The target is the sulfur reduction protein DsrE, from the Terrabacteria group, and this is its sequence: MKTLTMFLTTTPYAYENTHTAIQLARAALDKGYAVNLFASADGVHNFSRDQNPKGLPHASKEFAELMARGLRVELCGTCLNFRGIGADDFLPGAEPSSMKRLFGLMKLSDVFITLGS
The starting binder is a nanobody, numbered here straight along its chain: QVQLQESGGGLVQPGGSLRLSCAASGDFSSIKIIGWYRQAPGHQRELVAVKLNAYYPLYTESVKGRFTISRDNARKMVYLQMNSLKPEDTAVYYCNANLTYIIYRGNDDYSYWGQGTQVTVSS
Every structure and every verdict on binding that follows is computed; nothing here has been measured at the bench.

The first trial pairs two mutations, Y56Q/R105K. Binder Y56 sits in CDR2, the second binding loop, against the target's F7 and A41. Binder R105 sits in CDR3, the third loop. It forms a salt bridge with the target's D110, its side chain hydrogen-bonds to the backbone of L108 and S109, and its own backbone pairs with D110. Y56Q/R105K makes predicted binding stronger, so both mutations are carried forward. In the new model, Q56 has only marginal contact with the target's M99. K105 keeps the backbone pairing and the packing on D110, and its side chain now bonds to the backbone of K107. The salt bridge is gone, so the contacts don't explain the gain, and we can't say which mutation earns it.

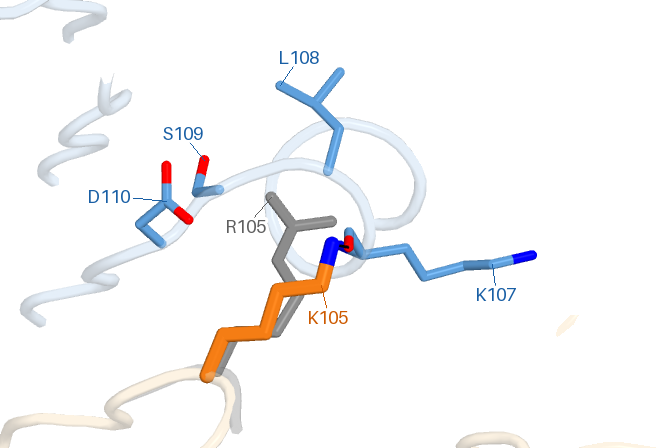
R105K, with the old side chain in gray, the new one in orange and the target's K107, L108, S109 and D110 in blue. In every panel, a dashed line is a polar contact in that particular model; a bond that most other predictions lack is treated as absent in the text.

Next comes Y101D, on its own. Binder Y101 is in CDR3, where its backbone pairs with the target's strand residue T114 and its ring rests on that same threonine. Once Y101D is introduced, the binder is predicted to become neither tighter nor weaker, and the working design stays as it was. D101 keeps the backbone pairing and the packing, and adds a hydrogen bond to T114. Perhaps the new polar contact makes up for the lost aromatic ring.

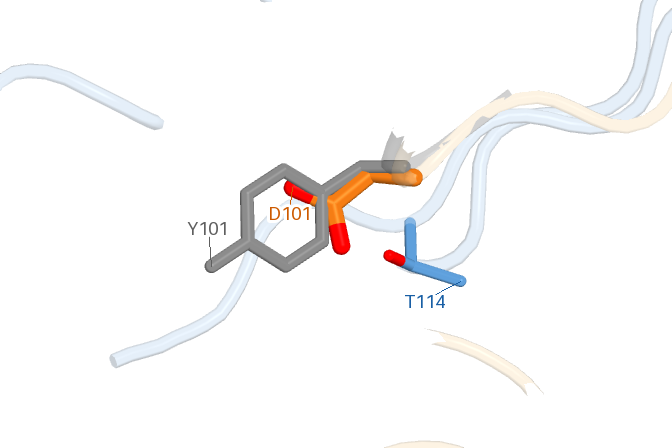
Y101D beside the target's T114.

The third trial is L58T/Y104F. Binder L58, in CDR2, lies on a greasy stretch of the target's helix: M99, L102 and F103. Binder Y104, in CDR3, packs against the target's V111. What L58T/Y104F does to predicted binding is weaken it, by a wide margin, and the mutations are dropped. The model no longer settles on a dependable placement for the binder, so there are no new contacts to read. Threonine is smaller and more polar than leucine, which may suit that helix poorly, but the trial doesn't separate the two changes.

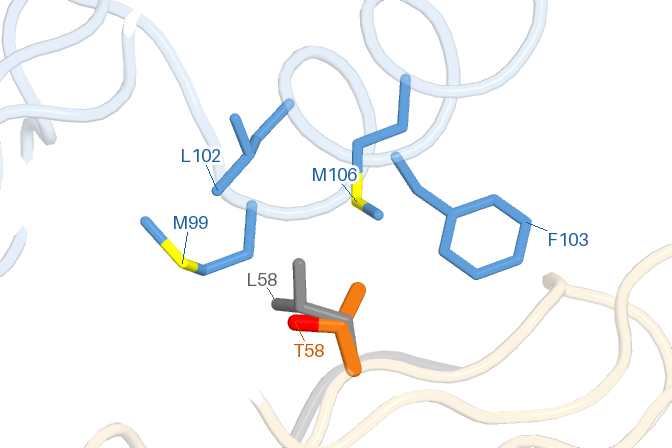
L58T laid onto the earlier design's pose, with the target's M99, L102, F103 and M106.

Now I33L/I103G. Binder I33, in CDR1, the first loop, packs on the target's T114. Binder I103, in CDR3, packs on the target's F112 and pairs with it backbone to backbone. Set against the working design, the I33L/I103G variant is judged far worse in predicted binding, and the working design stands. Again the model can't place the binder reliably. Glycine has no side chain to offer F112, a plausible part of the loss, though I33L came along with it.

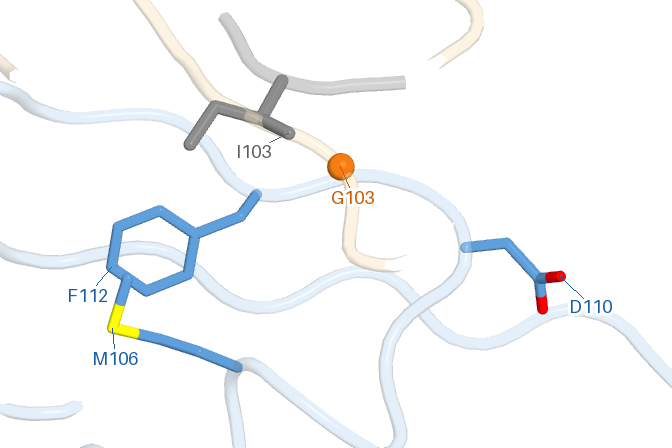
I103G near the target's M106, D110 and F112.

Position 33 comes up again, alone this time, as I33R. The isoleucine still packs on the target's T114. I33R binding outlook: likely negative, and strongly so, by prediction. The isoleucine stays. R33 only grazes the target's M106, and two neighbors in the binder, L52 and I103, lose their packing on F112. A large charged side chain is probably a poor guest among these hydrophobic residues.

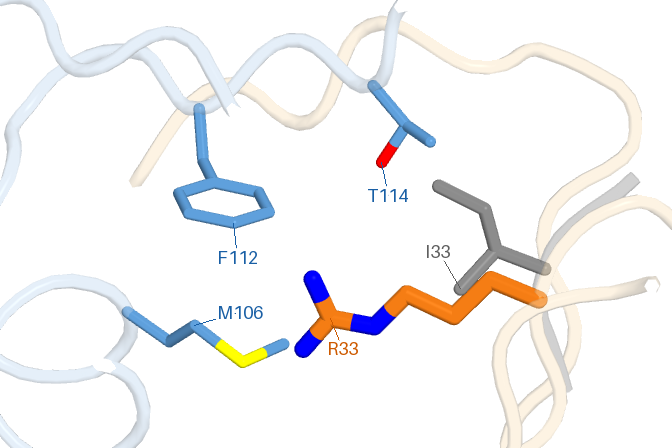
I33R with the target's M106, F112 and T114.

The next trial is L58D/Y101Q. Binder L58 is on the helix residues M99, L102 and F103; binder Y101 is paired with T114 and packed on it. L58D/Y101Q makes predicted binding far weaker, and neither mutation is kept. The modelled complex loses its defined arrangement. A negative charge facing that greasy helix is a likely problem, but Y101Q is never tested apart from it.

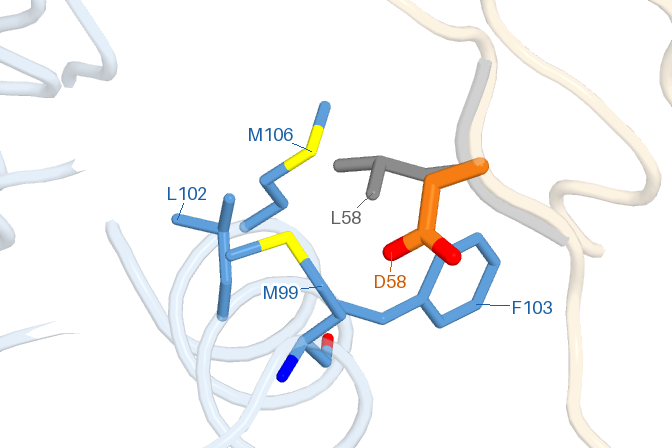
L58D laid onto the earlier design's pose, with the target's M99, L102, F103 and M106.

Back to CDR1 with I33M, a single mutation that swaps one hydrophobic side chain for another. The isoleucine it replaces packs on the target's T114. Once I33M is introduced, the binder is predicted to become a far weaker one, and the working design is unchanged. Yet M33 still packs on T114. The listed contacts simply don't account for the size of this drop.

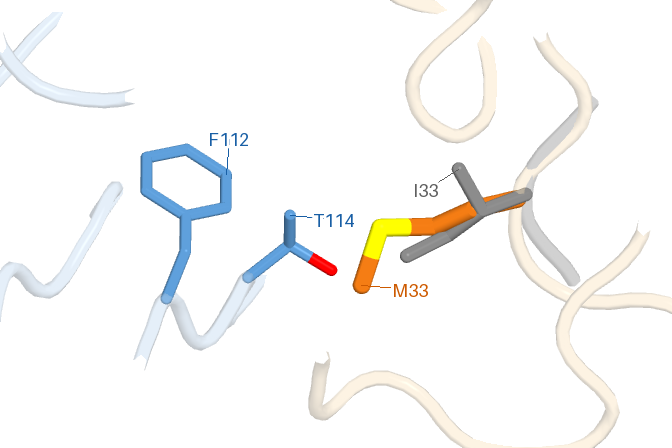
I33M with the target's F112 and T114.

L58F/Y104Q revisits two positions. In the working design, binder L58 covers the target's M99, L102 and F103, and binder Y104 touches V111. What L58F/Y104Q does to predicted binding is weaken it, again by a lot, so both residues revert. No trustworthy pose emerges. Phenylalanine is hydrophobic, so greasiness alone may not be enough at 58; its bulky ring could be a poor fit, though Y104Q shares the trial.

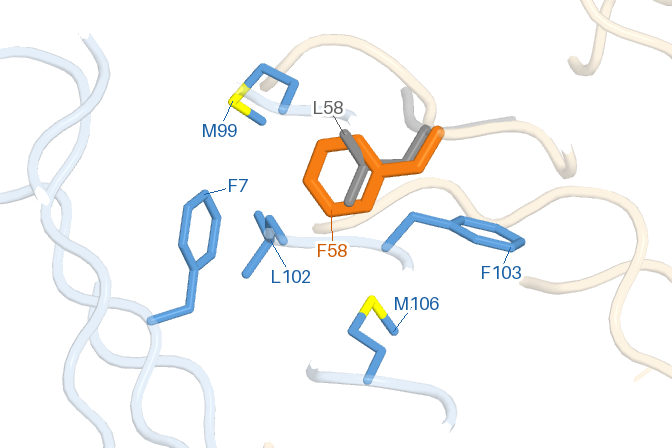
L58F with the target's F7, M99, L102, F103 and M106.

L58M/I103L keeps both positions hydrophobic. Binder L58 still starts on M99, L102 and F103, and binder I103 on F112, with its backbone pairing there. Compared with the working design, the L58M/I103L variant is judged worse in predicted binding, and it isn't adopted. M58 keeps all three helix contacts and adds the target's M106, while L103 keeps both its packing and its pairing. Elsewhere, binder I33 and Y101 stop packing on T114. That may be part of the cost, but the contacts don't settle it.

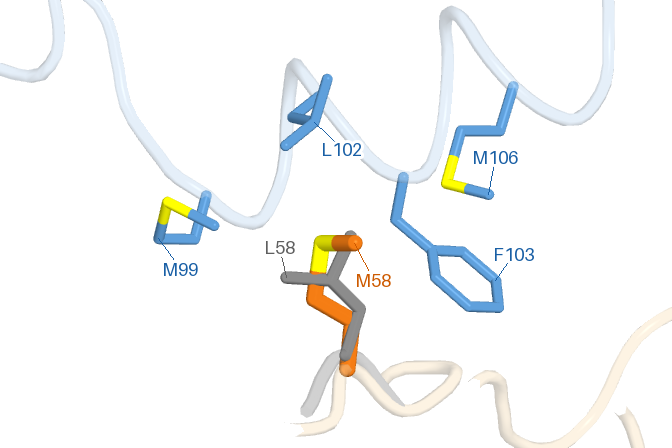
L58M with the target's M99, L102, F103 and M106.

Now Y101S/K105R, both in CDR3. Binder Y101 pairs with and packs on T114. Binder K105 pairs with D110 through its backbone, packs on it, and reaches the backbone of K107 with its side chain. Y101S/K105R binding outlook: likely negative, as predicted, and the working design holds. S101 keeps the pairing and packing, and its side chain also bonds to T114's backbone. R105 adds a bond to the backbone of L108. Binder I33 loses T114, but with so much gained nearby, the contacts give no clear reason for the loss.

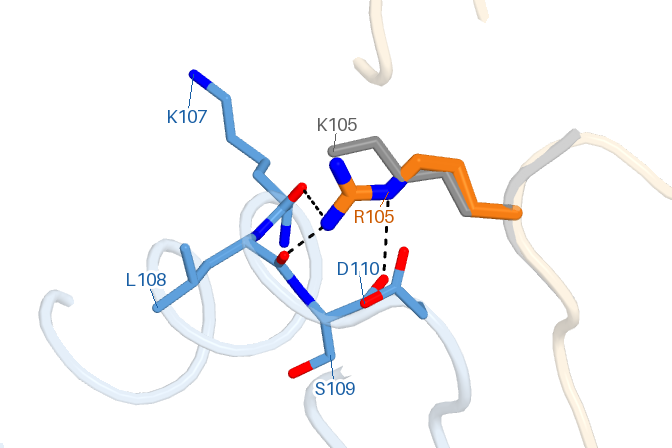
K105R with the target's K107, L108, S109 and D110.

In CDR2, the trial is A54L/Y55F. Binder A54 has no lasting contact with the target; binder Y55 hydrogen-bonds to S40 and packs on A41. A54L/Y55F makes predicted binding far weaker, and the pair is set aside. L54 still finds no steady partner, and F55 moves onto the target's T9. Phenylalanine lacks tyrosine's hydroxyl, so losing the S40 bond may matter, although A54L could contribute too.

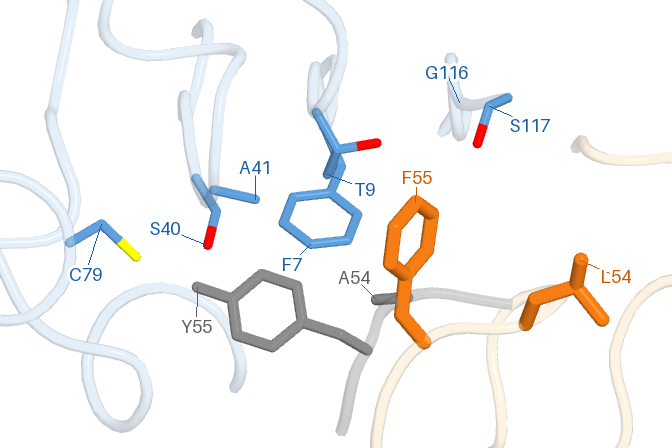
Y55F and A54L, with the target's F7, T9, S40, A41, C79, G116 and S117.

Y101N/D109A stays in CDR3. Binder Y101 again begins paired with T114 and packed on it, while binder D109 makes no steady contact with the target. Once Y101N/D109A is introduced, the binder is predicted to become a tighter one, and both mutations join the working design. N101 retains the pairing and packing, and its side chain gains a bond to T114's backbone. A109 remains out of contact. The small polar asparagine may suit this strand, but the serine variant made a similar bond and fell short alongside K105R, so the credit stays open.

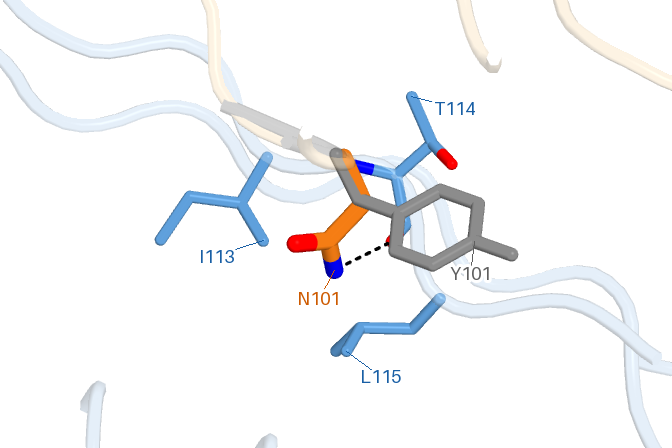
Y101N with the target's I113, T114 and L115.

Next door is Y104R, alone. Binder Y104 packs on the target's V111. What Y104R does to predicted binding is strengthen it, so R104 is carried forward. Its direct contacts are light, just brushing D110 and V111, while neighboring K105 now packs on S109. Arginine's positive charge near the negative D110 is a reasonable, if partial, explanation.

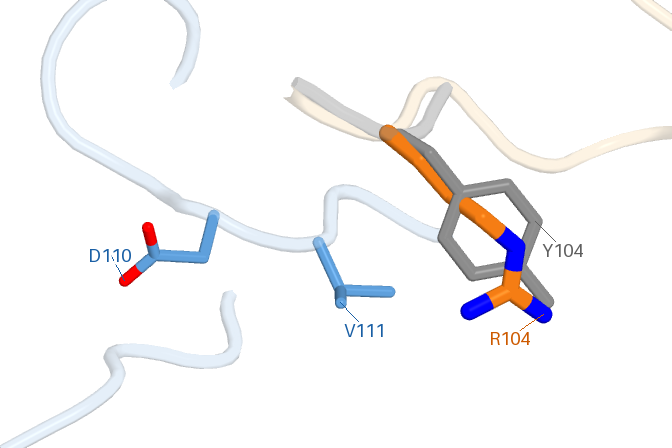
Y104R with the target's D110 and V111.

L52R/Y55R puts two arginines into CDR2. By now binder L52 packs on the target's F7 and F112, and binder Y55 packs on F7, T9 and S40 while hydrogen-bonding to S40. Measured against the working design by computation, the L52R/Y55R variant is judged far worse in predicted binding, and both arginines go. The model finds no convincing pose. Charged side chains probably sit badly against F7 and F112, but the two positions can't be separated here.

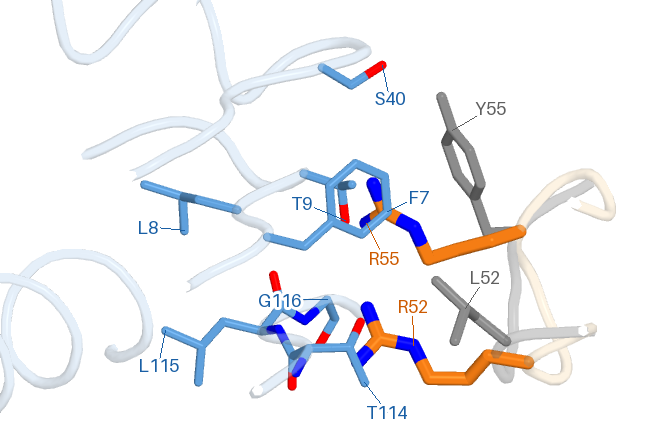
Y55R and L52R laid onto the earlier design's pose, with the target's F7, L8, T9, S40, T114, L115 and G116.

I103M/K105W returns to CDR3. Binder I103 packs on and pairs with F112. Binder K105 pairs with D110, packs on S109 and D110, and bonds through its side chain to the backbone of K107 and L108. I103M/K105W binding outlook: likely negative, and heavily so, by prediction. The working design stays. M103 keeps F112 and adds M106; W105 keeps its pairing and packing with D110, with side-chain bonds now to the backbone of M106 and S109. What tryptophan can't supply is lysine's positive charge beside D110, one possible cost.

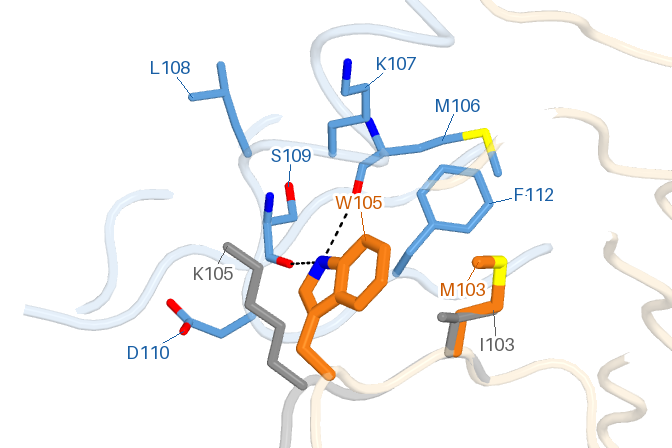
K105W and I103M, with the target's M106, K107, L108, S109, D110 and F112.

Q56Y restores the tyrosine that the starting binder had. In the working design, Q56 has no steady contact with the target. Q56Y makes predicted binding no different, so the glutamine stays. Y56 packs on F7, T9, S40 and M99 and hydrogen-bonds to S40, but its neighbor Y55 gives up F7, T9 and that same S40 bond. One tyrosine seems to take over the other's job, which would fit the even result.

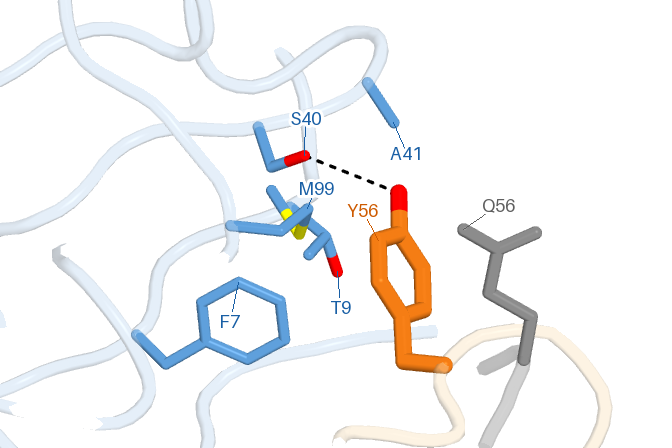
Q56Y with the target's F7, T9, S40, A41 and M99.

L52T/L58I changes two CDR2 leucines. Binder L52 packs on F7 and F112; binder L58 packs on L102 and F103. Once L52T/L58I is introduced, the binder is predicted to become neither tighter nor weaker, and the working design is kept. T52 shifts to T114, while I58 covers M99, L102, F103 and M106. Binder Y55 loses its S40 bond, but A54 picks up F7 and a backbone bond to T9. The broader hydrophobic contact at 58 may offset what is lost at 52.

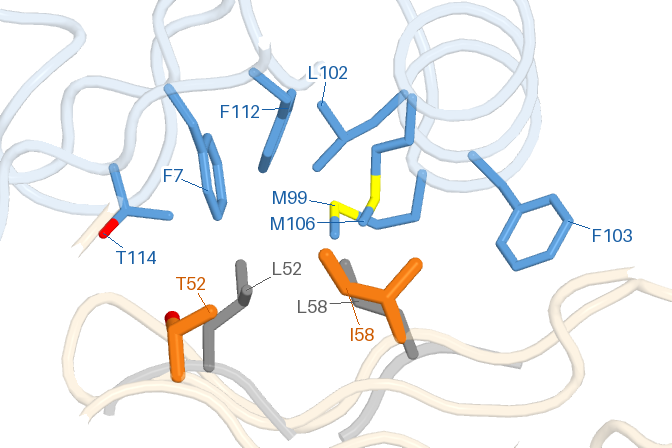
L58I and L52T, with the target's F7, M99, L102, F103, M106, F112 and T114.

Then V50T/I103Y. Binder V50, in CDR2, packs on the target's M106; binder I103 packs on and pairs with F112. What V50T/I103Y does to predicted binding is weaken it, by a wide margin, and the design remains as it was. T50 still touches M106, Y103 keeps both links to F112, and there are even new contacts from binder L52 to M106 and E61 to K100. The contacts offer no explanation for the fall.

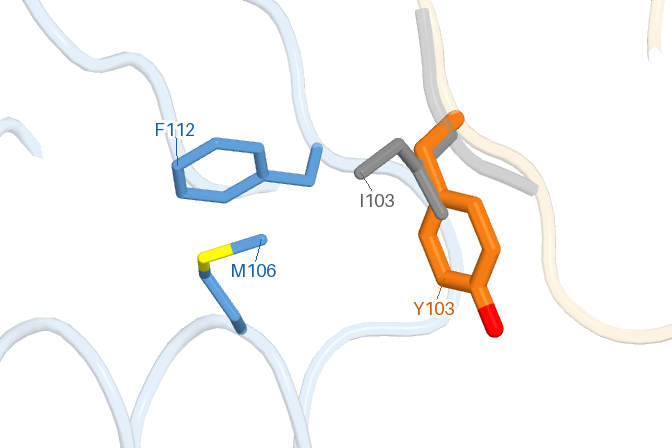
I103Y with the target's M106 and F112.

That was the last trial. The overall best is the design that came out of Y104R, carrying Y56Q, Y101N, Y104R, R105K and D109A, and it is predicted to bind far better than the start: QVQLQESGGGLVQPGGSLRLSCAASGDFSSIKIIGWYRQAPGHQRELVAVKLNAYQPLYTESVKGRFTISRDNARKMVYLQMNSLKPEDTAVYYCNANLTNIIRKGNDAYSYWGQGTQVTVSS

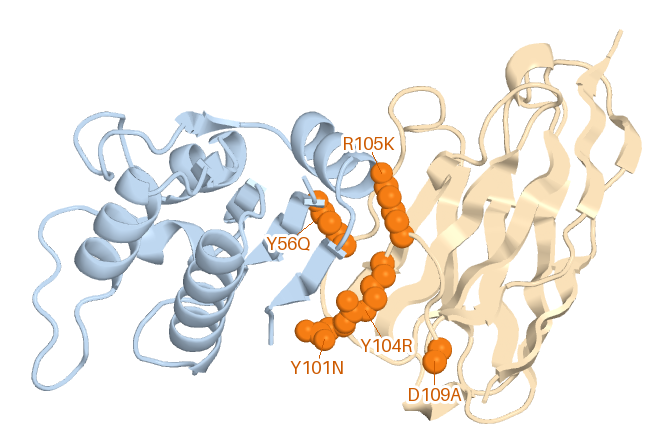
The whole final complex, target in pale blue and binder in pale orange, with the side chains that differ from the start as orange spheres.

So what does this target want from a binder? At its greasy helix, around L102 and F103, the predictions favor a hydrophobic side chain at 58. Leucine is the safe choice, and isoleucine holds level alongside L52T. Threonine, aspartate and phenylalanine all appear in failing pairs, so their individual blame is unproven. Along the strand, they favor isoleucine at 103, backbone-paired with F112; every replacement tried there loses ground, always with a partner mutation. Isoleucine at 33 also deserves protection, since methionine and arginine each fail alone.

At 101, the predictions favor keeping the backbone pairing with T114 and using asparagine, though its gain is shared with D109A. Near D110, they favor positive charge: arginine at 104, supported by a single mutation, and lysine at 105, with less certainty. In CDR2, keep tyrosine at 55 for S40 and F7, treat 56 as flexible between glutamine and tyrosine, and avoid arginines at 52 and 55 together. Above all, a preserved contact is no guarantee: several variants keep theirs and are still predicted to bind worse.